The target is an ABM domain-containing protein, possibly one domain of it: MVDIGGVRLSGRMICATKAEADAVRQHLDAHIERTRAEPGCLLFEITPLGGGHAWSVEELWTDAPTFREHQRRAADSAWGRATAGIERRYRVEGLTPED

The starting binder is a nanobody (VHH) of 124 residues: EVQLLESGGGEVQPGGSLRLSCAASGFTLGDYAMSWYRQAPGKQREWVSIINYRGATEYAESVKGRFTISRDNAKNTLYLQMSSLRAEDTAVYYCARFRPLDDDEPPGIFSYYWGQGTLVTVKP

The two are predicted to dock like this:
């Protein structure tokens, strides 16, 4: 996948409070639906982990521009505003320093 | 319980065709991005193709133009149509779906549910 310019993000969102977890639950479905419709989105899966406070995140994008445009749009969305303070432990593969 | 069962492998002459199937159970196949991987003897498992929720596809460069990924949501089954087969396509083929990791699991092969695989042999 990376050999065709693809970008992979994997990791977790880890909520510190019930309010943070409630914000995820409230906005998640719309965020997934919108993201999966975006140009370049090949995989976008956010799955609750046991215990009710964390979600795994797996994303695959065709190239760096589509990945970065997604990040910009997500930050400006209702999802982005509601979840901005939630800890994210992500790993990104397939980006270069110029990206 | 998520289960994936590949079938359709066999022996084929160079230039030949095969269609692989992957029957999914325990989840609705169309709700997930689905992939094919393959592993030749003595080599690492390598990505072949992906199809996503709305039917967008991508392929490894080595198979573009020869392989087609598709699915039938009514049968909950993923397919890989292979044509113009070459000796280097000989491998065990696996279908895969993303699997959330436990805290202590490394990313990589554990990031996916896998089937048992189906062997494709392209005769010399």
């Amino acid at each position: 996948m990376v050999d065709i310019g693809g970008v992979r993000l994997s990791g977790r969102m880890i909520c510190a409070t019930k309010a943070e977890a409630d914000a995820v639950r409230q906005h998640l479905d719309a965020h997934i639906e919108r993201t999966r419709a975006e140009p370049g989105c090949l995989l976008f899966e956010i799955t609750p982990l046991g215990g009710g406070h964390a979600w795994s995140v797996e994303e695959l994008w065709t190239d760096a521009p589509t990945f970065r445009e997604h990040q910009r749009r997500a930050a400006d969305s209702a999802w982005g505003r509601a979840t901005a303070g939630i800890e994210r432990r992500y790993r990104v593969e397939g980006l270069t320093p110029e990206d | 319980e998520v289960q994936l069962l590949e079938s359709g492998g066999g022996e084929v002459q160079p230039g030949g065709s095969l269609r692989l199937s992957c029957a999914a159970s325990g989840f609705t196949l169309g709700d997930y991005a689905m992939s094919w991987y393959r592993q030749a003897p003595g080599k690492q498992r390598e990505w072949v193709s992906i199809i996503n929720y709305r039917g967008a596809t991508e392929y490894a460069e080595s198979v573009k133009g020869r392989f087609t990924i598709s699915r039938d949501n009514a049968k909950n089954t993923l397919y890989l149509q292979m044509s113009s087969l070459r000796a280097e396509d000989t491998a065990v083929y696996y279908c895969a779906r993303f699997r959330p990791l436990d805290d202590d699991e490394p990313p990589g092969i554990f990031s996916y549910y896998w089937g048992q695989g189906t062997l494709v042999t392209v005769k010399p």

The site is a set of target strands with a neighboring helix and loops. The nanobody's CDR2 loop lies against target R36, A37 and the stretch from C41 to E45, where CDR1 also makes contact. CDR3 reaches target R8, R12, E45, T47 and E58, and the framework meets the target's N-terminus. Numbering is sequential along each chain and follows no antibody scheme.

All structures and binding effects here are computed, and none is measured. Each round applies changes to the best binder so far, called the incumbent.

## Round 1: A33S+Y53F

In CDR1, A33 rests on target L43 and hydrogen-bonds through its backbone to E45. In CDR2, Y53 lies against target R36, L43 and E45, and hydrogen-bonds to E45 and the F44 backbone. Under A33S+Y53F, the interface is predicted to become much weaker. The variant has no reliable pose. Losing the tyrosine hydroxyl is a plausible cause, though the more polar serine may contribute.

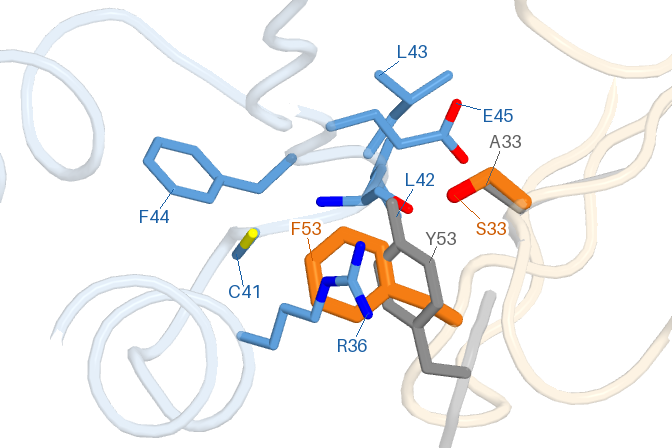
A33S+Y53F laid onto the incumbent's pose near target L43, F44 and E45, with old side chains gray, new ones orange and target residues blue. Throughout, dashed lines are the polar contacts of just the one model drawn; some don't hold up in repeat predictions, and the text doesn't count them.

## Round 2: R54E

R54 in CDR2 touches target A37 and hydrogen-bonds to the helix backbone at R36 and A37. The R54E variant's predicted affinity falls sharply, and its placement is uncertain. Glutamate cannot donate hydrogen bonds to backbone carbonyls, and its negative charge probably suits them poorly.

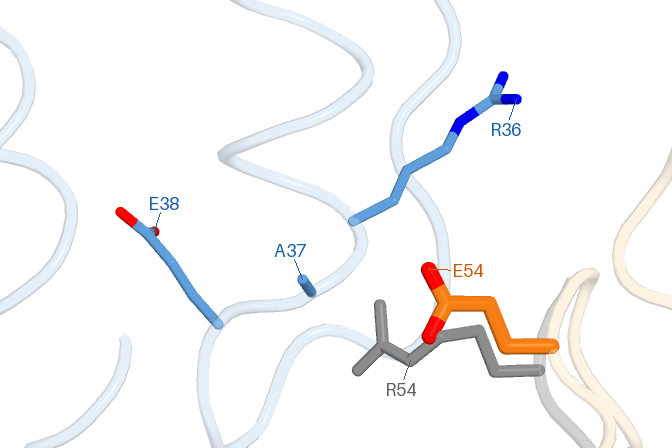
R54E beside target R36, A37 and E38.

## Round 3: R54N

The same helix-contacting arginine becomes a neutral amide. With R54N applied, binding is expected to be greatly reduced. No dependable complex emerges, so negative charge cannot be the whole explanation at this position. Asparagine can donate hydrogen bonds but may be too short to reach the helix.

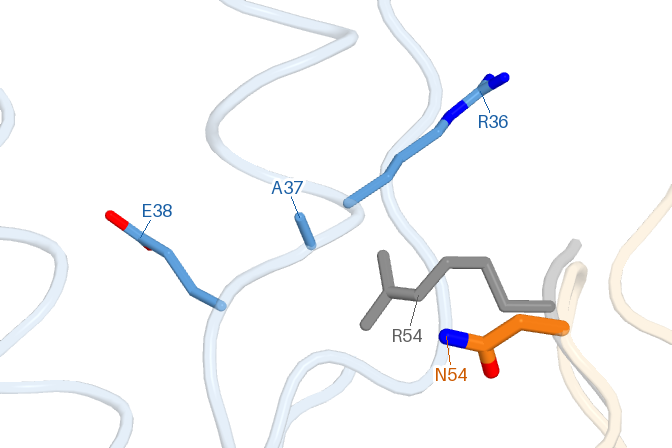
R54N beside target R36, A37 and E38.

## Round 4: N52W+P100G

N52 in CDR2 hydrogen-bonds to the target C41 backbone and touches L42, while P100 in CDR3 sits on target T47. When N52W+P100G is introduced into the incumbent, modelled binding is severely weakened. The new contacts cannot be assigned. Tryptophan may crowd a small polar site and glycine may loosen CDR3, but this pairing cannot separate the two effects.

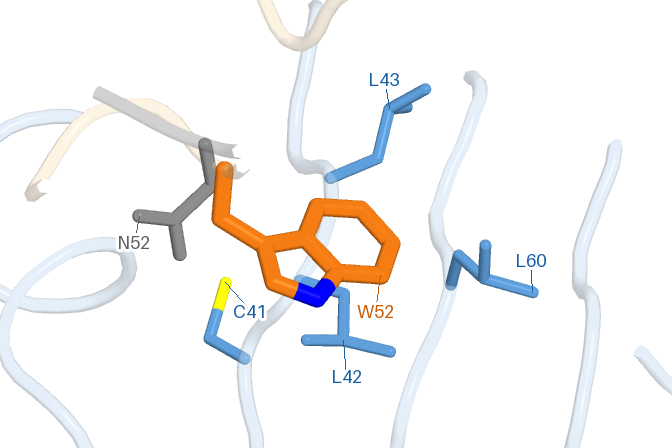
N52W laid onto the incumbent's pose near target C41, L42 and L43.

## Round 5: N52K+E58Y

Binder N52 and E58, both in CDR2, share contact with target L42, and N52 also bonds to target C41. Under N52K+E58Y, the computed interface becomes far weaker, with no settled binding mode. Lysine probably cannot reproduce the geometry of the short amide, although the ring at position 58 could also interfere.

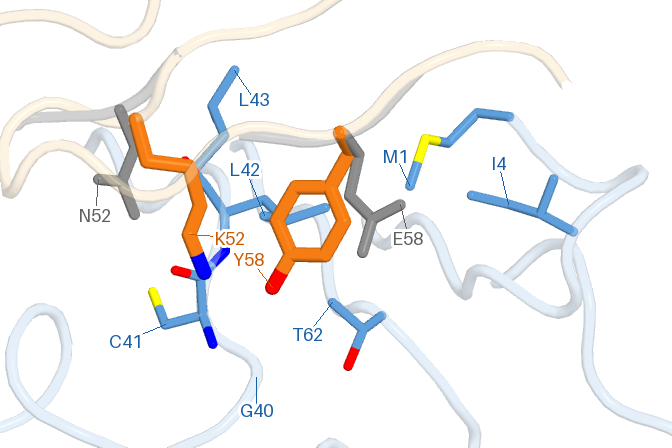
N52K+E58Y laid onto the incumbent's pose near target I4, C41 and L42.

## Round 6: Y53F+Y59L

Binder Y53 hydrogen-bonds to target F44 and E45, whereas Y59, also in CDR2, only grazes target I4. The Y53F+Y59L variant's predicted affinity drops steeply, and no trustworthy pose results. Y53F has now fared badly with two different partners, which points to the hydroxyl without isolating it.

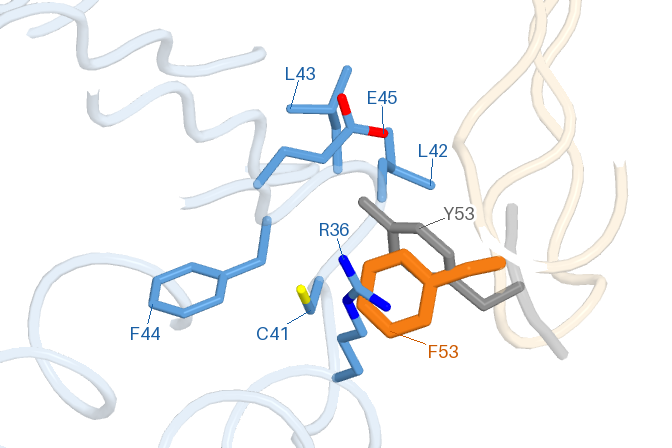
Y53F laid onto the incumbent's pose near target R36, F44 and E45.

## Round 7: Y53M+L101Q

The ring of binder Y53 lies against target R36, L43 and E45. L101 in CDR3 bonds to target R12 through its own backbone. With Y53M+L101Q applied, predicted binding is much reduced, and the arrangement is unresolved. Glutamine retains the backbone groups of leucine, so suspicion falls mainly on methionine, which has neither ring nor hydroxyl.

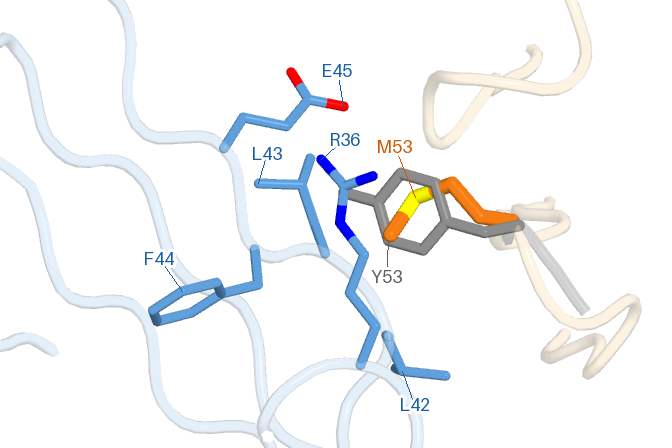
Y53M laid onto the incumbent's pose near target R36, L43 and E45.

## Round 8: P100L

Binder P100, which rests on target T47, is changed alone. When P100L is introduced into the incumbent, binding is predicted to weaken greatly. The nanobody cannot be placed with confidence. Hydrophobic character appears insufficient here: leucine is bulkier and lacks the ring that restrains the backbone.

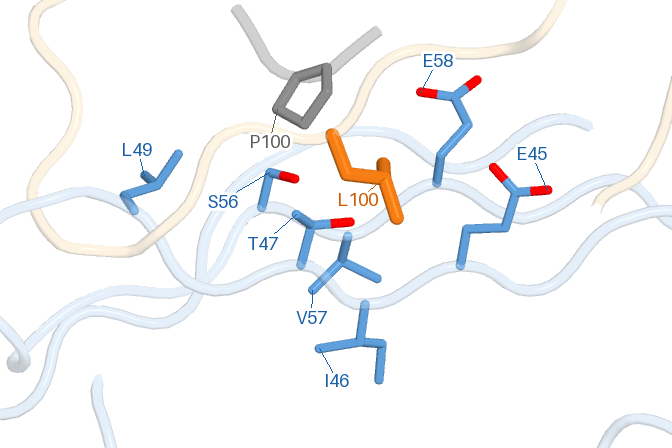
P100L laid onto the incumbent's pose near target T47, L49 and S56.

## Round 9: P100Q

Glutamine replaces the same proline over target T47. Under P100Q, the interface is expected to become much weaker. No clear pose emerges, and a flexible polar side chain seems no better a substitute for the compact ring than leucine.

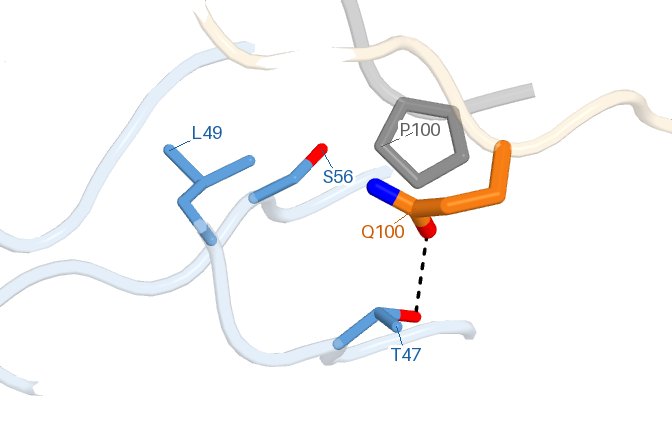
P100Q beside target T47, L49 and S56.

## Round 10: N52Y

Binder N52, which bonds to target C41 and touches L42, becomes aromatic. The N52Y variant's computed affinity decreases by a wide margin, leaving its contacts undefined. This single change shows that position 52 is sensitive in itself. All three replacements tried are larger than asparagine, suggesting limited room, a need for its hydrogen bond, or both.

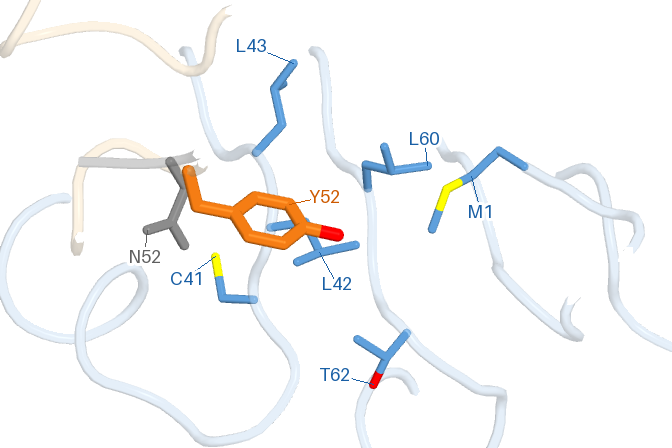
N52Y laid onto the incumbent's pose near target C41, L42 and L43.

## Round 11: P100N

Asparagine puts a short polar side chain where binder P100 meets target T47. With P100N applied, modelled binding is heavily reduced, again without a reliable pose. Since even a modestly sized replacement does poorly, proline probably matters for the shape it gives CDR3.

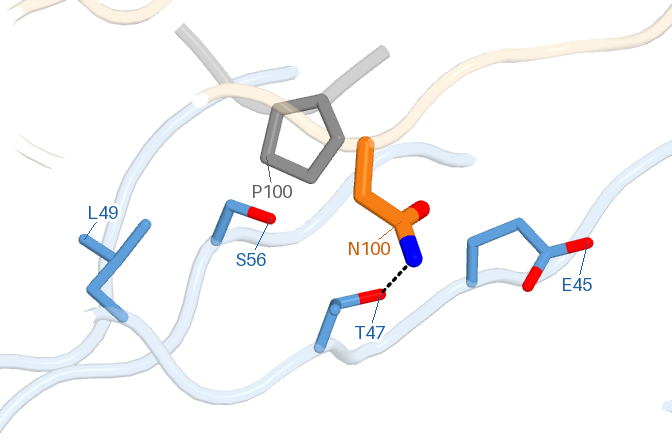
P100N beside target E45, T47 and S56.

## Round 12: E58V+D102T

Binder E58 lies against target L42, and D102 in CDR3 bonds through its backbone to target R12. When E58V+D102T is introduced into the incumbent, predicted binding is greatly improved. Both changes are carried forward.

V58 touches target I4 as well as L42, and T102 keeps the backbone bond. Elsewhere in CDR3, G108 gains a backbone hydrogen bond to target S10, and F110 settles against target R8 and target E58. Valine plausibly suits the two hydrophobic side chains better than a carboxylate does, while threonine may help the loop lie along the strands. Neither change is tested alone, so the credit belongs to the pair.

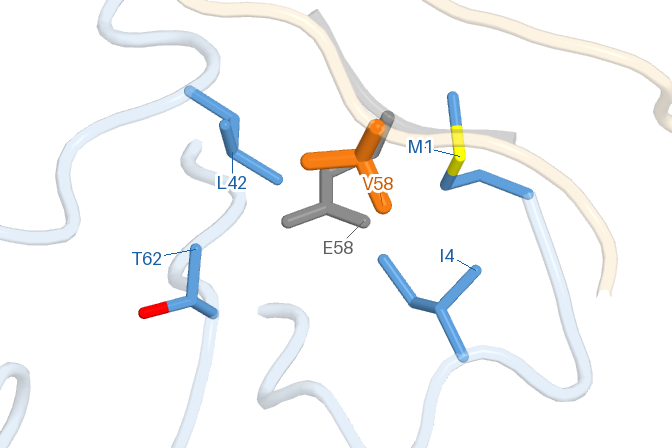
E58V beside target M1, I4 and L42.

## Round 13: R54Y+F110W

In the new incumbent, R54 rests on target A37, and F110 touches target R8, S10 and E58. Under R54Y+F110W, the interface is predicted to become weaker. Y54 contacts target R36 and A37, while W110 keeps target R8 but exchanges S10 and E58 for E59. The larger indole may fit the strands less well, or tyrosine may be a poorer partner for the helix.

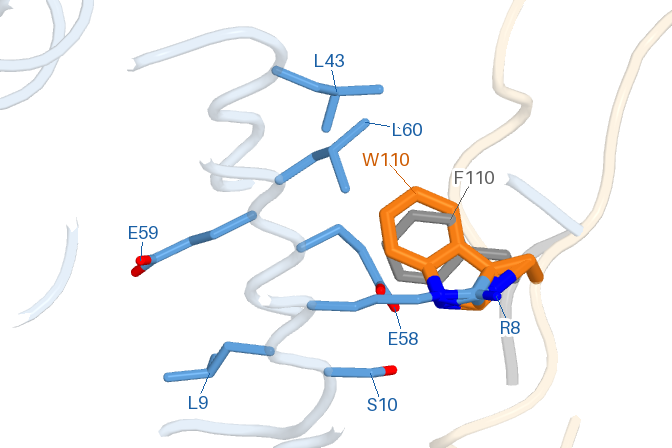
F110W beside target R8, S10, E58 and E59.

## Round 14: Y53G+F98L

Binder Y53 touches target R36 and L43 and bonds to F44 and E45. F98 in CDR3 also leans on target L43. The Y53G+F98L variant's expected affinity falls sharply, with no credible pose. Glycine removes all of the tyrosine's side-chain interactions and is the likelier cause, though F98L may add to the loss.

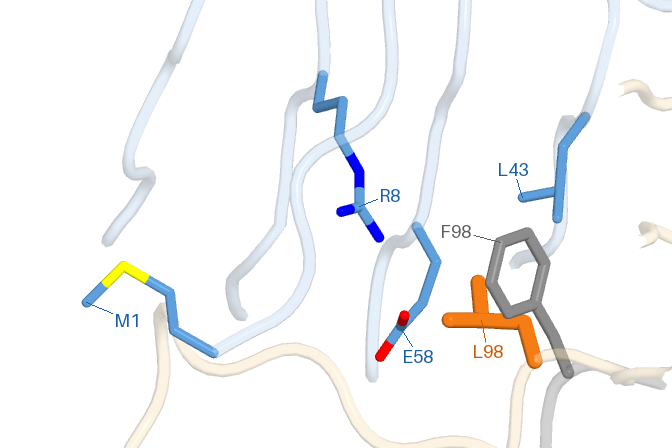
F98L beside target R8, L43 and E58.

## Round 15: Y32R+P100Y

Y32 in CDR1 only brushes target E45, while binder P100 sits on target T47. With Y32R+P100Y applied, computed binding is strongly reduced, and the geometry is uncertain. The earlier single changes suggest that losing proline is enough to explain this, so little can be concluded about arginine at 32.

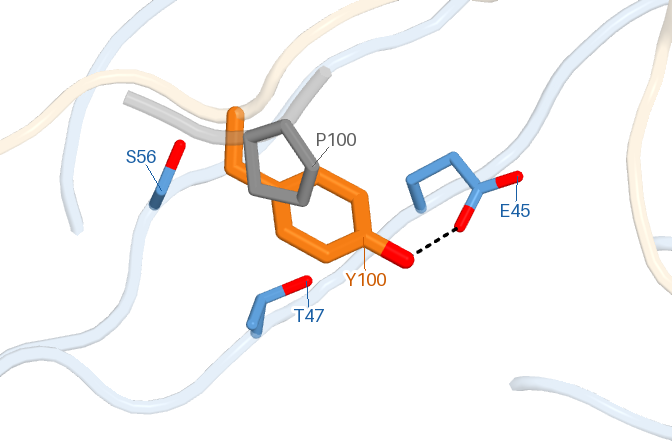
P100Y beside target E45, T47 and S56.

## Round 16: D103W

In the incumbent, D103 of CDR3 hydrogen-bonds to the target G50 backbone. When D103W is introduced, predicted binding is left essentially unchanged, and the change is not kept. W103 lies against target R12, L49 and A54 and bonds to R12 through its own backbone. The added packing may roughly repay the loss of aspartate's polar interaction.

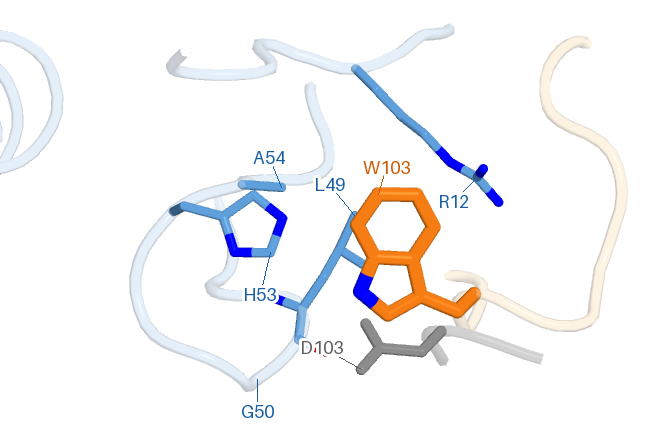
D103W beside target R12, L49, G50 and A54.

## Round 17: R54N+P100V

Binder R54 and P100 touch target A37 and T47, respectively. Under R54N+P100V, the modelled interface becomes far weaker, with no well-defined pose. Both positions are sensitive to single changes in the starting design, and the gains of round 12 apparently cannot offset altering them together.

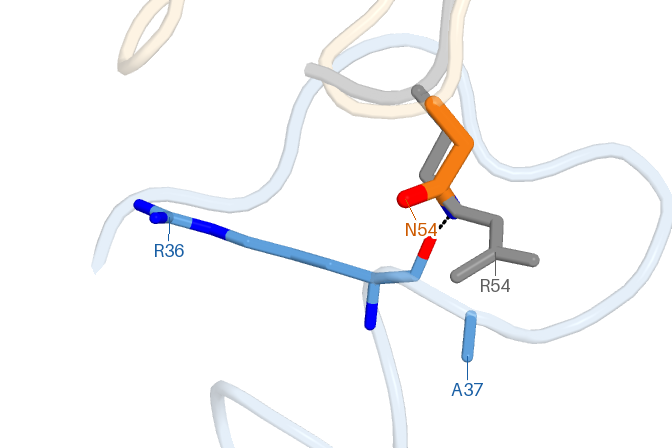
R54N beside target R36 and A37.

## Round 18: F98N+F110L

Two CDR3 phenylalanines are replaced: F98, on target L43, and F110, on target R8, S10 and E58. The F98N+F110L variant's predicted affinity increases, and it becomes the incumbent.

N98 still touches target L43, and L110 meets target M1 and R8. Binder A33 regains its backbone bond to target E45, Y53 regains its packing against that residue, and the L101 backbone bonds to target S56. Smaller side chains may let the surrounding loops seat more closely, although the contribution of each change is unknown.

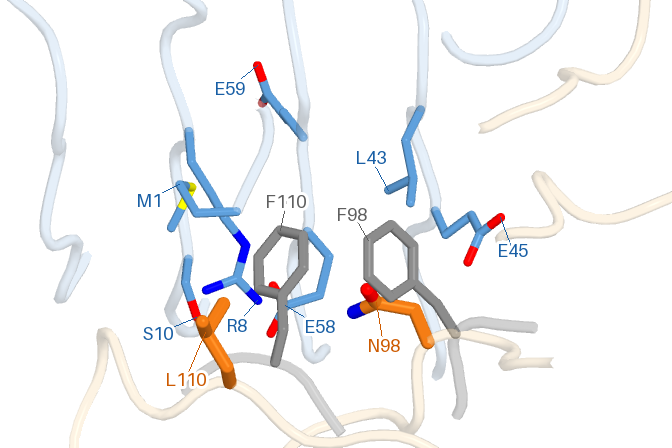
F98N+F110L beside target M1, R8, L43 and E58.

## Round 19: S111Y

S111 in CDR3 has no consistent contact with the target. With S111Y applied, binding is predicted to be enhanced, and the change is kept.

Y111 makes no steady contact either. Elsewhere, binder Y37 gains contact with target M1, P100 with target S56, and L101 with target G11. Binder N52 loses its contact with target L42, and the backbone bonds from L101 to target S56 and from T102 to target R12 disappear. These shifts do not clearly explain the gain, which may come indirectly from loop shape.

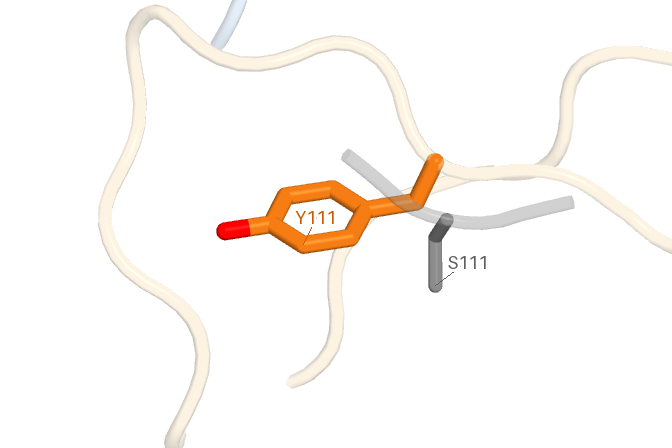
S111Y, with no target residue close enough to be drawn.

## The final design

The best design carries E58V+F98N+D102T+F110L+S111Y and is predicted to bind far better than the start, with a confidently modelled interface.

Its sequence is: EVQLLESGGGEVQPGGSLRLSCAASGFTLGDYAMSWYRQAPGKQREWVSIINYRGATVYAESVKGRFTISRDNAKNTLYLQMSSLRAEDTAVYYCARNRPLTDDEPPGILYYYWGQGTLVTVKP

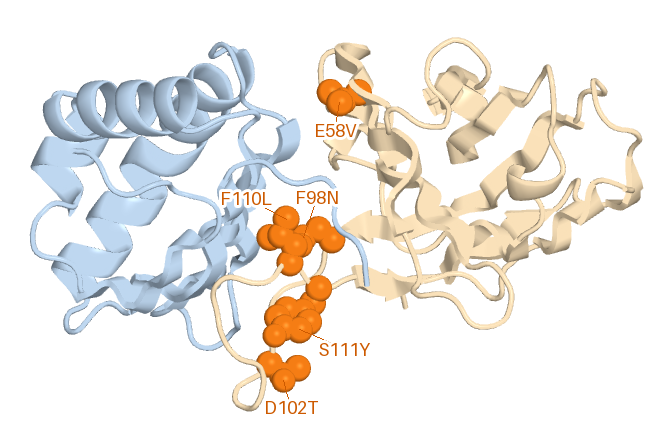
The final complex, with the target pale blue, the binder pale orange and side chains that differ from the start as orange spheres.

In CDR2, the predictions favor a small amide at 52 for the target C41 backbone, tyrosine at 53 to pack on target L43 while bonding to F44 and E45, and arginine at 54 beside the helix. They also favor a small hydrophobic residue at 58 against target L42, tested only together with threonine at 102. Around this core, binder A33 meets target L43 and E45, and framework residues including Y37, R45 and W47 hold the target's N-terminus.

In CDR3, they favor proline at 100 over target T47 and S56, the smaller pair N98 and L110 against the strands, and tyrosine at 111. The loop's backbone bonds to target S10 and R12, so its shape probably matters alongside its side chains. Binder D103 forms a salt bridge with target R12 in the final design, although tryptophan is tolerated there in an earlier incumbent.

The changes to avoid, on these predictions, are enlarging binder residue 52, stripping the hydroxyl or ring from Y53, making residue 54 short or acidic, and replacing P100.